Nanobody mutations against a Streptomyces integron gene cassette protein

The target, an integron gene cassette protein from Streptomyces: MATYLALFDDSSTPCRIEPSALTPVLQDIWADTVIDPTIRSEARGFTWSFQTSCGSAETYLHTDGTCLYIDAALTDAAQIACIFRDCVPGSIEVIFCDQGYNFDLVITPDTTPAELIGKADALP

The starting binder, a nanobody (VHH): QLQLVESGGGLVQAGGSMRLSCAASGTFSFRAMGWHRQAPGKQRELVAKILGSIPFFDDSVKGRFTISRDNTKNTVYLQMNSLKVEDTAVYYCAARLYGDDNPDYWGQGTQVTVSS

A model of the two together, with the target as the first chain:
């Protein structure tokens, strides 16, 4: 079990993702999604929890709206990262990485979860 | 030509503080900047990196080190507090340009020595 991140840099083009952009998409896929709107830390500005076929998953949005933390299996994390990508304007580069920073990968608007999984698994 | 120049290393007593700087030449824009270190006989390991506004830290330095960057100067800073003898290493600046096909760029390194 690892923590993954999907994030972008807003210094050139101001952009902030709100929980309302993510909540309906996550609930549509995982109907049991539990919401915790409490700010628990900078990293835990808003939290969603749900069950997947791979087990428990938790994802949380940084208070600045530029980074989604994903505590899930890689399969689910890649899917969630692509959902986050879809919320961010196409002109802004979104990065998928792990919290230990063993890899980083660009998520384009056309990138699929399978492509992310394949690239992450192929890295030494 | 892209060059990364580290400064600020040296000798410091355990428990002390030190600040490293790394400035990039030219007009390059970086997706990420950060620091790795290599102690004698060990592999180079991540110390800290900043990607957008989000810092990443090796567990061994969490709570003791902070990282910041000044995009107007293309410079990254590593503030090292509560230094330990185990922090002794050559510290290398690293940076990555936007795009998947851009490799990491590395500085020549600066020695940090923590005496007991």

The site is a stretch of strands bearing target Leu5, Leu7, Ile95 and Cys97. Around them lie target Tyr101 and several acidic residues, including Asp9, Asp10, Asp64, Glu93 and Asp104. Of the nanobody's three binding loops, CDR2 covers the nonpolar patch, while CDR1 and CDR3 supply salt bridges.

Everything said here about structure and binding comes from computed predictions rather than measurements. Residues are numbered sequentially along each chain, with no antibody numbering scheme. Each mutant is made from and compared with the parent, the best design up to that point.

Mutant 1. What does S53K, in CDR2, do to the starting design? Prediction: It is expected to diminish binding. The hydrogen bond from binder Ser53 to target Asp64 becomes a salt bridge from lysine. The charges are complementary, but the pairing may not repay the cost of restraining a long side chain and stripping water from it. The starting design remains the parent.

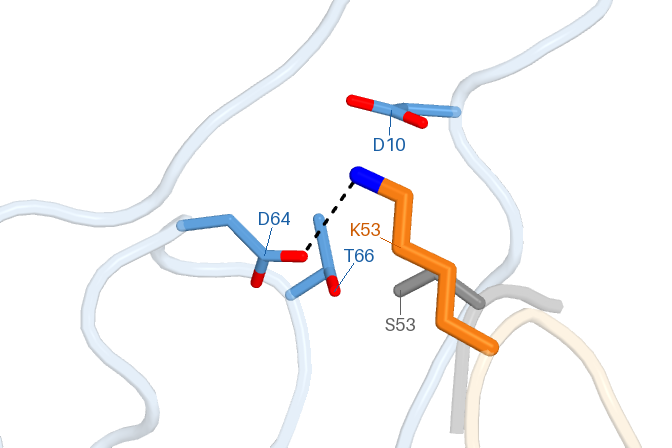
S53K beside target Asp10, Asp64 and Thr66, with the old side chain gray, the new one orange and target residues blue. Dashes in these pictures mark polar contacts in a single prediction; the description keeps to bonds found in a majority of the models.

Mutant 2. How do G52F and S53K fare together in CDR2? Prediction: The pair is computed to be favorable. Binder Gly52 only grazes target Asp9, whereas Phe52 lies against target Leu7, Phe8, Asp9 and Ile95. Binder Lys53 pairs with target Asp10 and Asp64, and binder Ile54 leaves target His62. Since S53K alone is unfavorable, the gain probably comes from the ring covering nonpolar surface. Both mutations are carried forward.

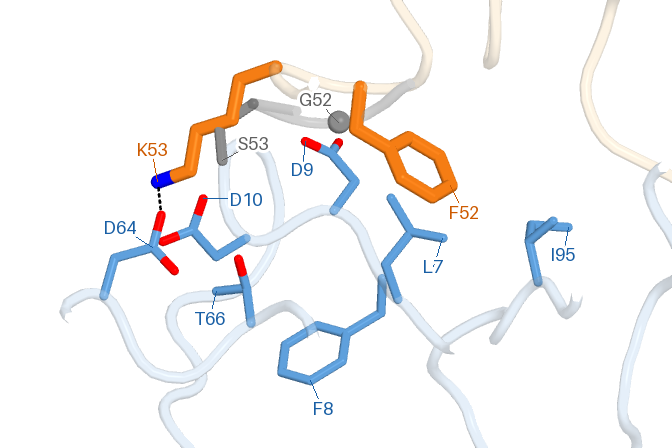
G52F and S53K with target Leu7, Phe8, Asp9, Asp10, Asp64 and Ile95.

Mutant 3. What follows when F52Y adds a hydroxyl to that ring? Prediction: The mutation is expected to be neutral. Binder Tyr52 keeps the phenylalanine's packing and adds a hydrogen bond to target Glu93, which may merely replace bonds to water. The parent keeps Phe52.

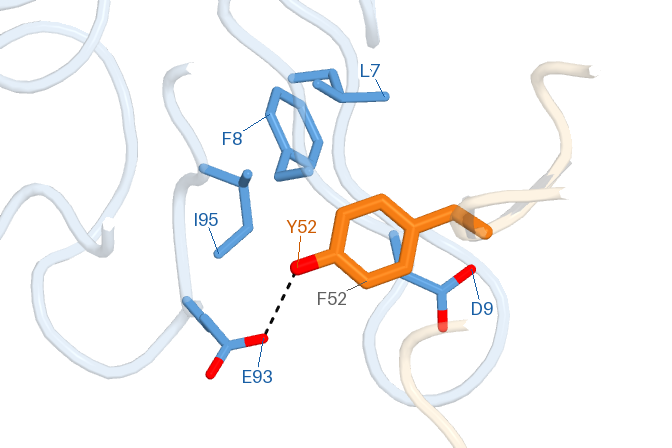
F52Y among target Leu7, Phe8, Asp9, Glu93 and Ile95.

Mutant 4. What is the effect of R31Y in CDR1 combined with F52N in CDR2? Prediction: The combination is computed to be highly unfavorable. In the parent, both binder residues touch target Ile95, and Phe52 also covers target Leu7, Phe8 and Asp9. The mutant cannot be placed reliably on the target, so its contacts are unknown. Losing either the ring or a positive charge near an acidic surface could matter, and neither mutation is kept.

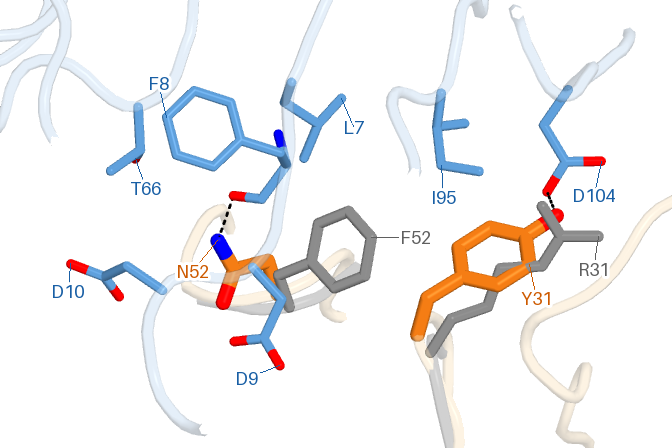
R31Y and F52N with target Leu7, Phe8, Asp9, Ile95 and Asp104.

Mutant 5. How does CDR3 respond to D100W? Prediction: The mutation is expected to be damaging. Binder Asp100 rests against target Val106, and tryptophan keeps that contact while reaching target Thr108. The wider contact does not explain the decline, though removing a negative charge near target Lys119 may contribute. The binder retains Asp100.

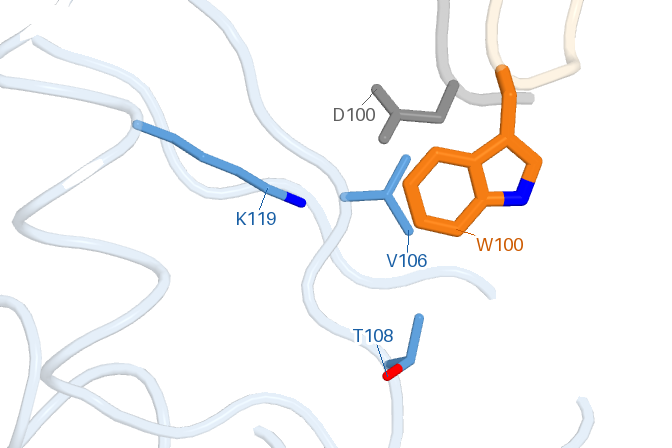
D100W near target Val106, Thr108 and Lys119.

Mutant 6. What happens when F56V puts a smaller nonpolar residue in CDR2? Prediction: It is expected to diminish binding. Binder Phe56 spans target Leu5, Cys97, Gln99 and Tyr101, of which valine reaches only Gln99. Binder Leu46 and Ile54 gain contacts with target Gly100 and His62, respectively, while binder Leu51 loses target Ile95. Valine seems too short to fill the ring's place, and the parent stands.

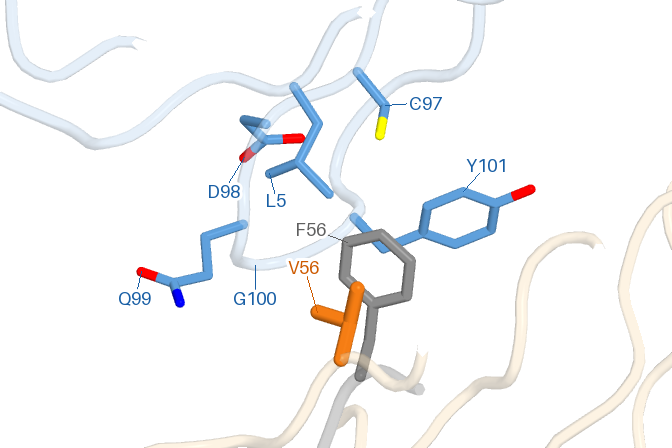
F56V with target Leu5, Cys97, Gln99 and Tyr101.

Mutant 7. What about a long, charged side chain there, as in F56R? Prediction: This is computed to be unfavorable. Binder Arg56 lies along target Gln99 and Tyr101 and hydrogen-bonds to the Gln99 backbone, but misses target Leu5 and Cys97. The backbone of binder Ile54 gains a bond to target Tyr101, and binder Leu51 parts from target Ile95. The polar gains apparently cannot replace the nonpolar packing, so Phe56 stays.

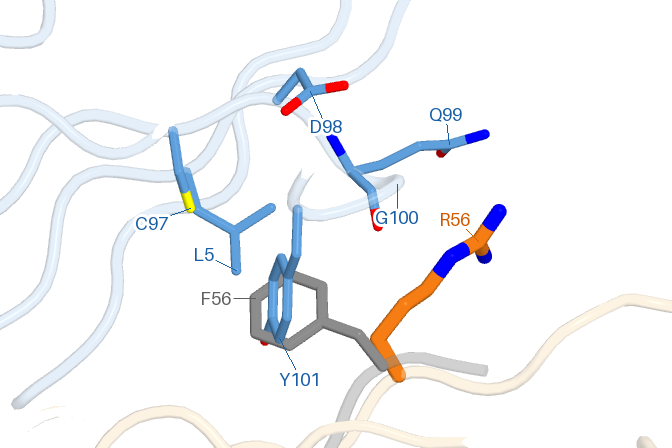
F56R with target Leu5, Cys97, Gln99 and Tyr101.

Mutant 8. How does Y98I, in CDR3, compare with the parent? Prediction: It is expected to be tolerated, with no gain. Binder Tyr98 hydrogen-bonds to target Asp9, while isoleucine only brushes target Asp9 and Glu93. The contact between binder Leu51 and target Ile95 also goes, which suggests that neither interaction is essential. The parent is unchanged.

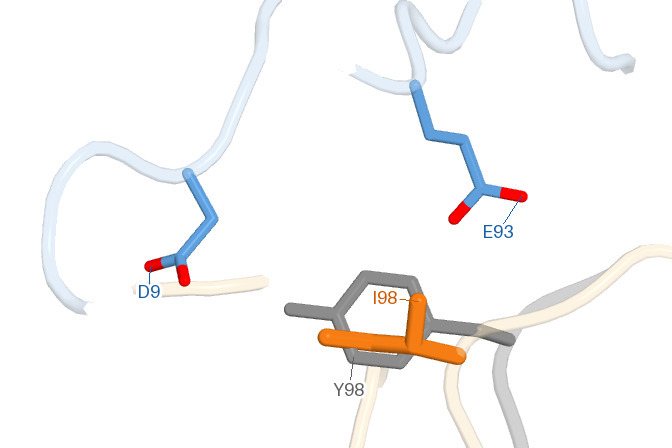
Y98I beside target Asp9 and Glu93.

Mutant 9. What does F56K do in CDR2? Prediction: Lysine is expected to be deleterious. It touches target Gly100 and Tyr101 but gives up the ring's contacts with target Leu5, Cys97 and Gln99. Binder Ile54 gains a backbone bond to target Tyr101 and loses target Cys67, while binder Leu51 loses target Ile95. A charged tip probably suits the nonpolar patch poorly, and the mutant is set aside.

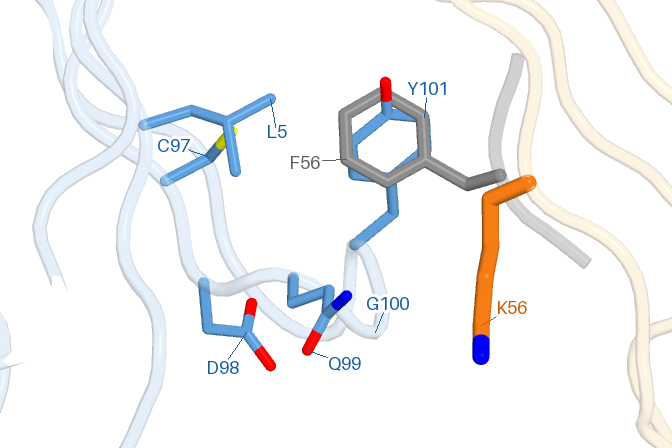
F56K with target Leu5, Cys97, Gly100 and Tyr101.

Mutant 10. What comes of trimming a CDR2 side chain with I54V? Prediction: The change is computed to be neutral. Binder Ile54 contacts target Leu7 and Cys67, and valine retains only Leu7. The extra reach of isoleucine therefore seems to add little, although the parent keeps it.

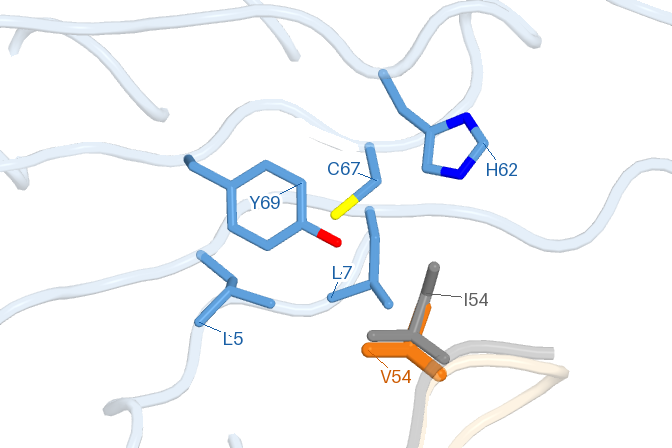
I54V near target Leu5, Leu7, His62, Cys67 and Tyr69.

Mutant 11. How does F52R in CDR2 fare alongside D100Y in CDR3? Prediction: Together they are expected to diminish binding sharply. In the parent, binder Phe52 covers the patch around target Leu7 and Ile95, and binder Asp100 meets target Val106. No dependable arrangement emerges for the mutant complex. A charge on that nonpolar patch is a plausible cause, but the two effects cannot be separated. Both mutations are dropped.

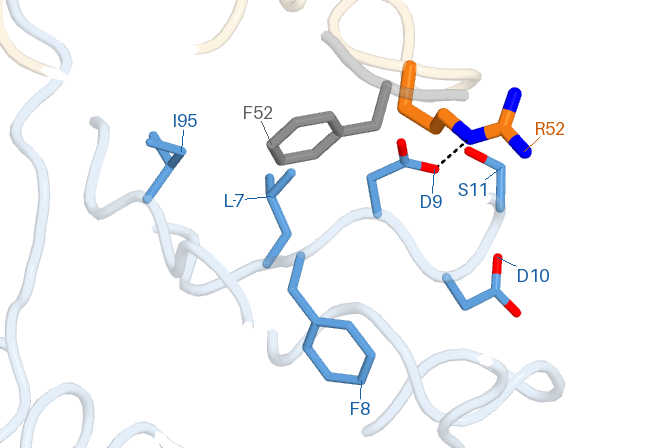
F52R with target Leu7, Phe8, Asp9, Asp10 and Ile95.

Mutant 12. What is the result of P103T in CDR3? Prediction: It is expected to boost binding. Neither proline nor threonine touches the target consistently, yet the interface shifts. Binder Arg96 gains packing against target Asp104, and binder Asp101 meets target Leu105 and hydrogen-bonds to the backbone of target Val106. Binder Lys53, Ile54 and Tyr98 lose their links to target Asp10, Cys67 and Asp9, respectively. Removing proline's backbone constraint may let CDR3 settle along the target strand. This mutant becomes the parent.

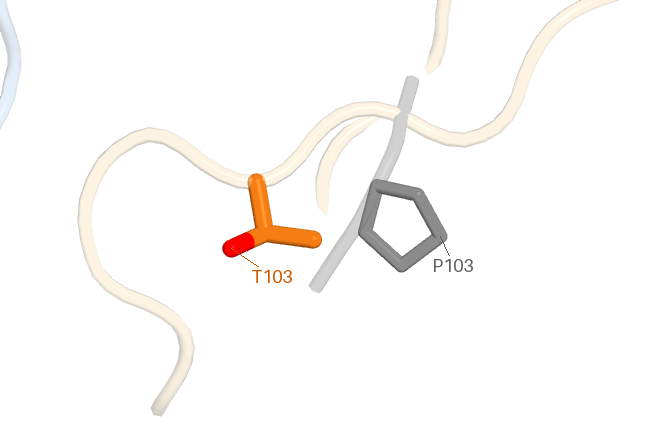
P103T, with no target residue close enough to be drawn.

Mutant 13. How does the new parent respond to F52A in CDR2? Prediction: The mutation is expected to be severely damaging. Alanine keeps target Asp9 but cannot reach target Leu7, Phe8 or Ile95. Target Asp104 loses its salt bridge with binder Arg31 and its packing with binder Arg96, and binder Leu51 leaves target Tyr101. Binder Ile54 and Tyr98 regain their earlier contacts without making up the loss. This single mutation suggests that the ring anchors the wider interface, and Phe52 is retained.

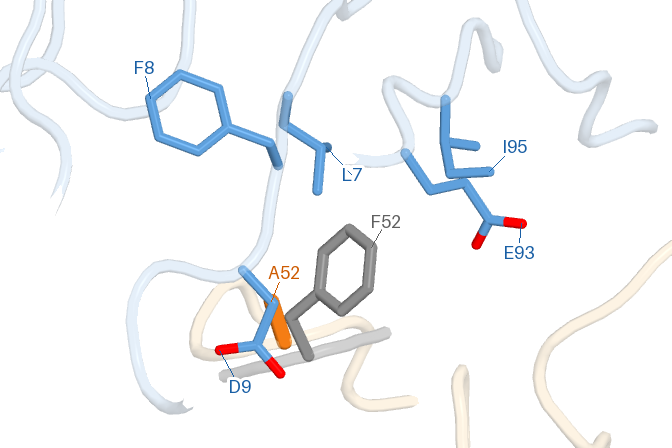
F52A among target Leu7, Phe8, Asp9, Glu93 and Ile95.

Mutant 14. What does D101A do in CDR3? Prediction: It is computed to be unfavorable. Binder Asp101 touches target Leu105, hydrogen-bonds to the backbone of target Val106 and forms a salt bridge with target Lys119, on a helix. Alanine does none of this. Binder Tyr98 gains packing against target Asp9, but binder Leu51, Arg96 and Gly99 lose interactions with target Tyr101, Asp104 and Glu93, respectively. The carboxylate appears to hold the loop in place, and it stays.

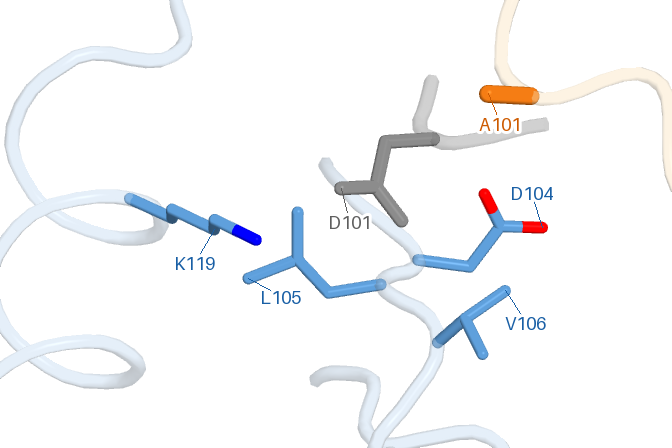
D101A beside target Asp104, Leu105, Val106 and Lys119.

Mutant 15. What is the effect of K49V in CDR2? Prediction: Valine is expected to be beneficial. Both side chains lean against target Tyr101, so the contacts alone do not explain the difference. A compact nonpolar residue may sit beside the aromatic ring at less cost than a flexible, charged one. K49V is carried forward.

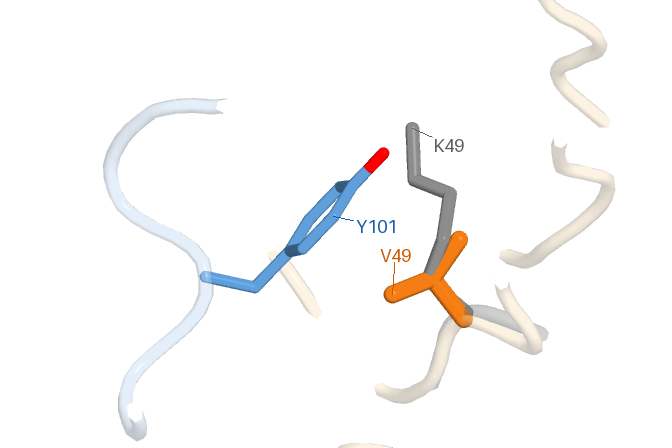
K49V next to target Tyr101.

Mutant 16. What changes when K53R exchanges one positive CDR2 residue for another? Prediction: The exchange is computed to be neutral. Binder Lys53 pairs with target Asp64 in this parent, and arginine pairs with both target Asp10 and Asp64. An additional salt bridge to these loops seems to be worth little, perhaps because water competes for the charges. Lys53 remains.

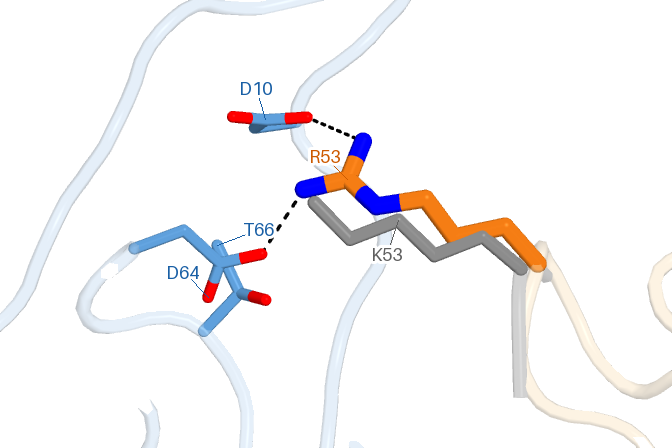
K53R near target Asp10, Asp64 and Thr66.

Mutant 17. How does F30I, in CDR1, affect the design? Prediction: It is expected to boost binding. Neither side chain makes lasting contact with the target. However, binder Arg96 now reaches target Tyr101, while binder Asn102 meets target Phe103 and forms a backbone-to-backbone hydrogen bond with target Asp104. The effect is presumably indirect, with a change in CDR1 altering how CDR3 lies. This mutant becomes the parent.

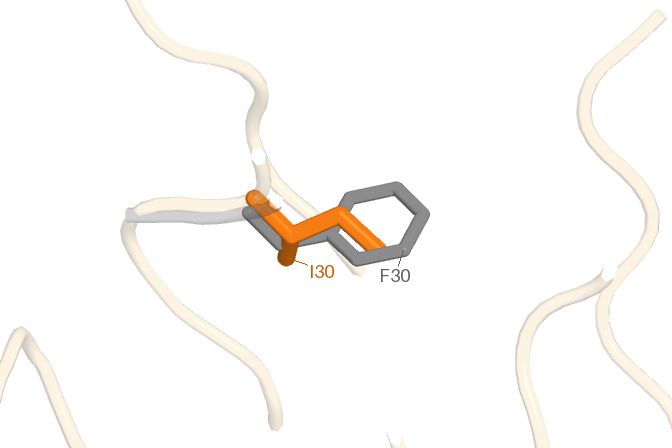
F30I, with no target residue near enough to appear.

Mutant 18. What do V49I and L51P do together in CDR2? Prediction: The pair is expected to be tolerated, without improving on the parent. Binder Ile49 touches target Tyr101 as valine does. Binder Pro51 also keeps target Tyr101 but lacks leucine's contacts with target Leu7 and Ile95. Target Asp104 gains packing from binder Arg31, and its backbone loses a hydrogen bond from binder Asn102. The mutations may each be harmless or may offset one another, and neither is adopted.

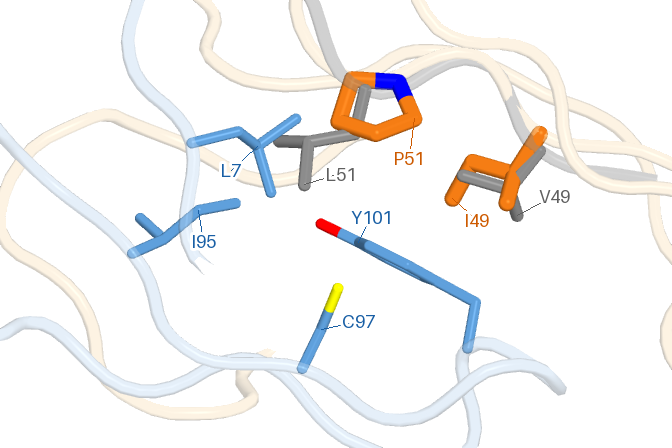
V49I and L51P with target Leu7, Ile95, Cys97 and Tyr101.

Mutant 19. What follows when F56Y adds a hydroxyl in CDR2? Prediction: The mutation is expected to be strongly deleterious. Binder Tyr56 touches target Gln99 and Gly100, losing phenylalanine's contacts with target Leu5, Cys97 and Tyr101. Binder Leu51 also leaves target Ile95. The hydroxyl probably finds neither room nor a partner in the nonpolar patch and displaces the ring. The parent keeps Phe56.

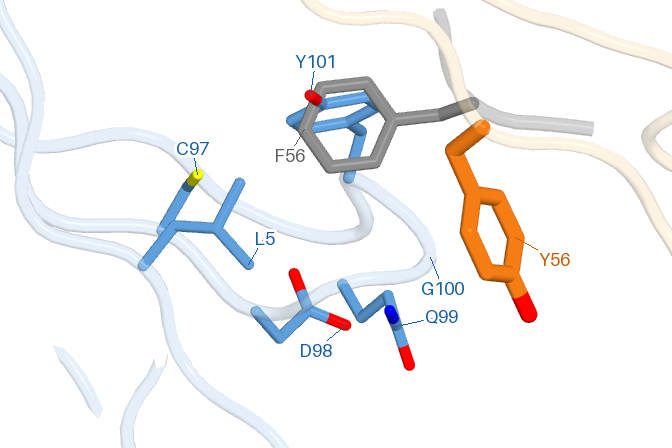
F56Y with target Leu5, Cys97, Gln99, Gly100 and Tyr101.

The best design overall is mutant 17, which carries F30I, K49V, G52F, S53K and P103T. It is predicted to bind far better than the starting design, and its interface is modelled with confidence.

Its sequence: QLQLVESGGGLVQAGGSMRLSCAASGTFSIRAMGWHRQAPGKQRELVAVILFKIPFFDDSVKGRFTISRDNTKNTVYLQMNSLKVEDTAVYYCAARLYGDDNTDYWGQGTQVTVSS

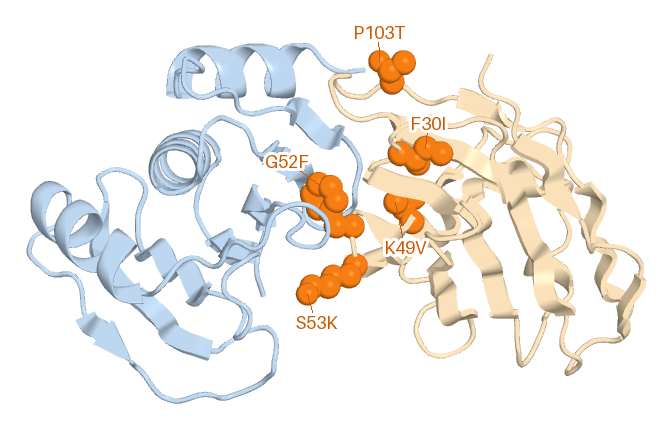
The final complex, with the target pale blue, the binder pale orange and the side chains that differ from the start as orange spheres.

The predictions favor a binder with two aromatic anchors in CDR2. Position 52 takes phenylalanine or tyrosine over target Leu7, Phe8, Asp9 and Ile95. Position 56 is stricter: of the residues tried, only phenylalanine reaches target Leu5 and Cys97. Nearby, valine is preferred to lysine at binder position 49, against target Tyr101.

Around this core, the predictions favor aspartate at binder position 101, where it can engage target Lys119 and the backbone of target Val106. Binder Arg31 pairs with target Glu93 and Asp104, and binder Arg96 and Asn102 also engage target Asp104, although none of the three is tested alone. Binder Ile30 and Thr103 appear to help indirectly, by positioning CDR3. Binder positions 54 and 98 accept valine and isoleucine, respectively, and position 53 accepts arginine in place of lysine.

The changes to avoid, by these predictions, are removing the binder's ring at 52, placing a small, charged or hydroxyl-bearing residue at 56, putting tryptophan at 100 and removing the carboxylate at 101. Extra hydrogen bonds or salt bridges to the target's acidic loops bring no computed gain on their own, so preserving the nonpolar packing comes first.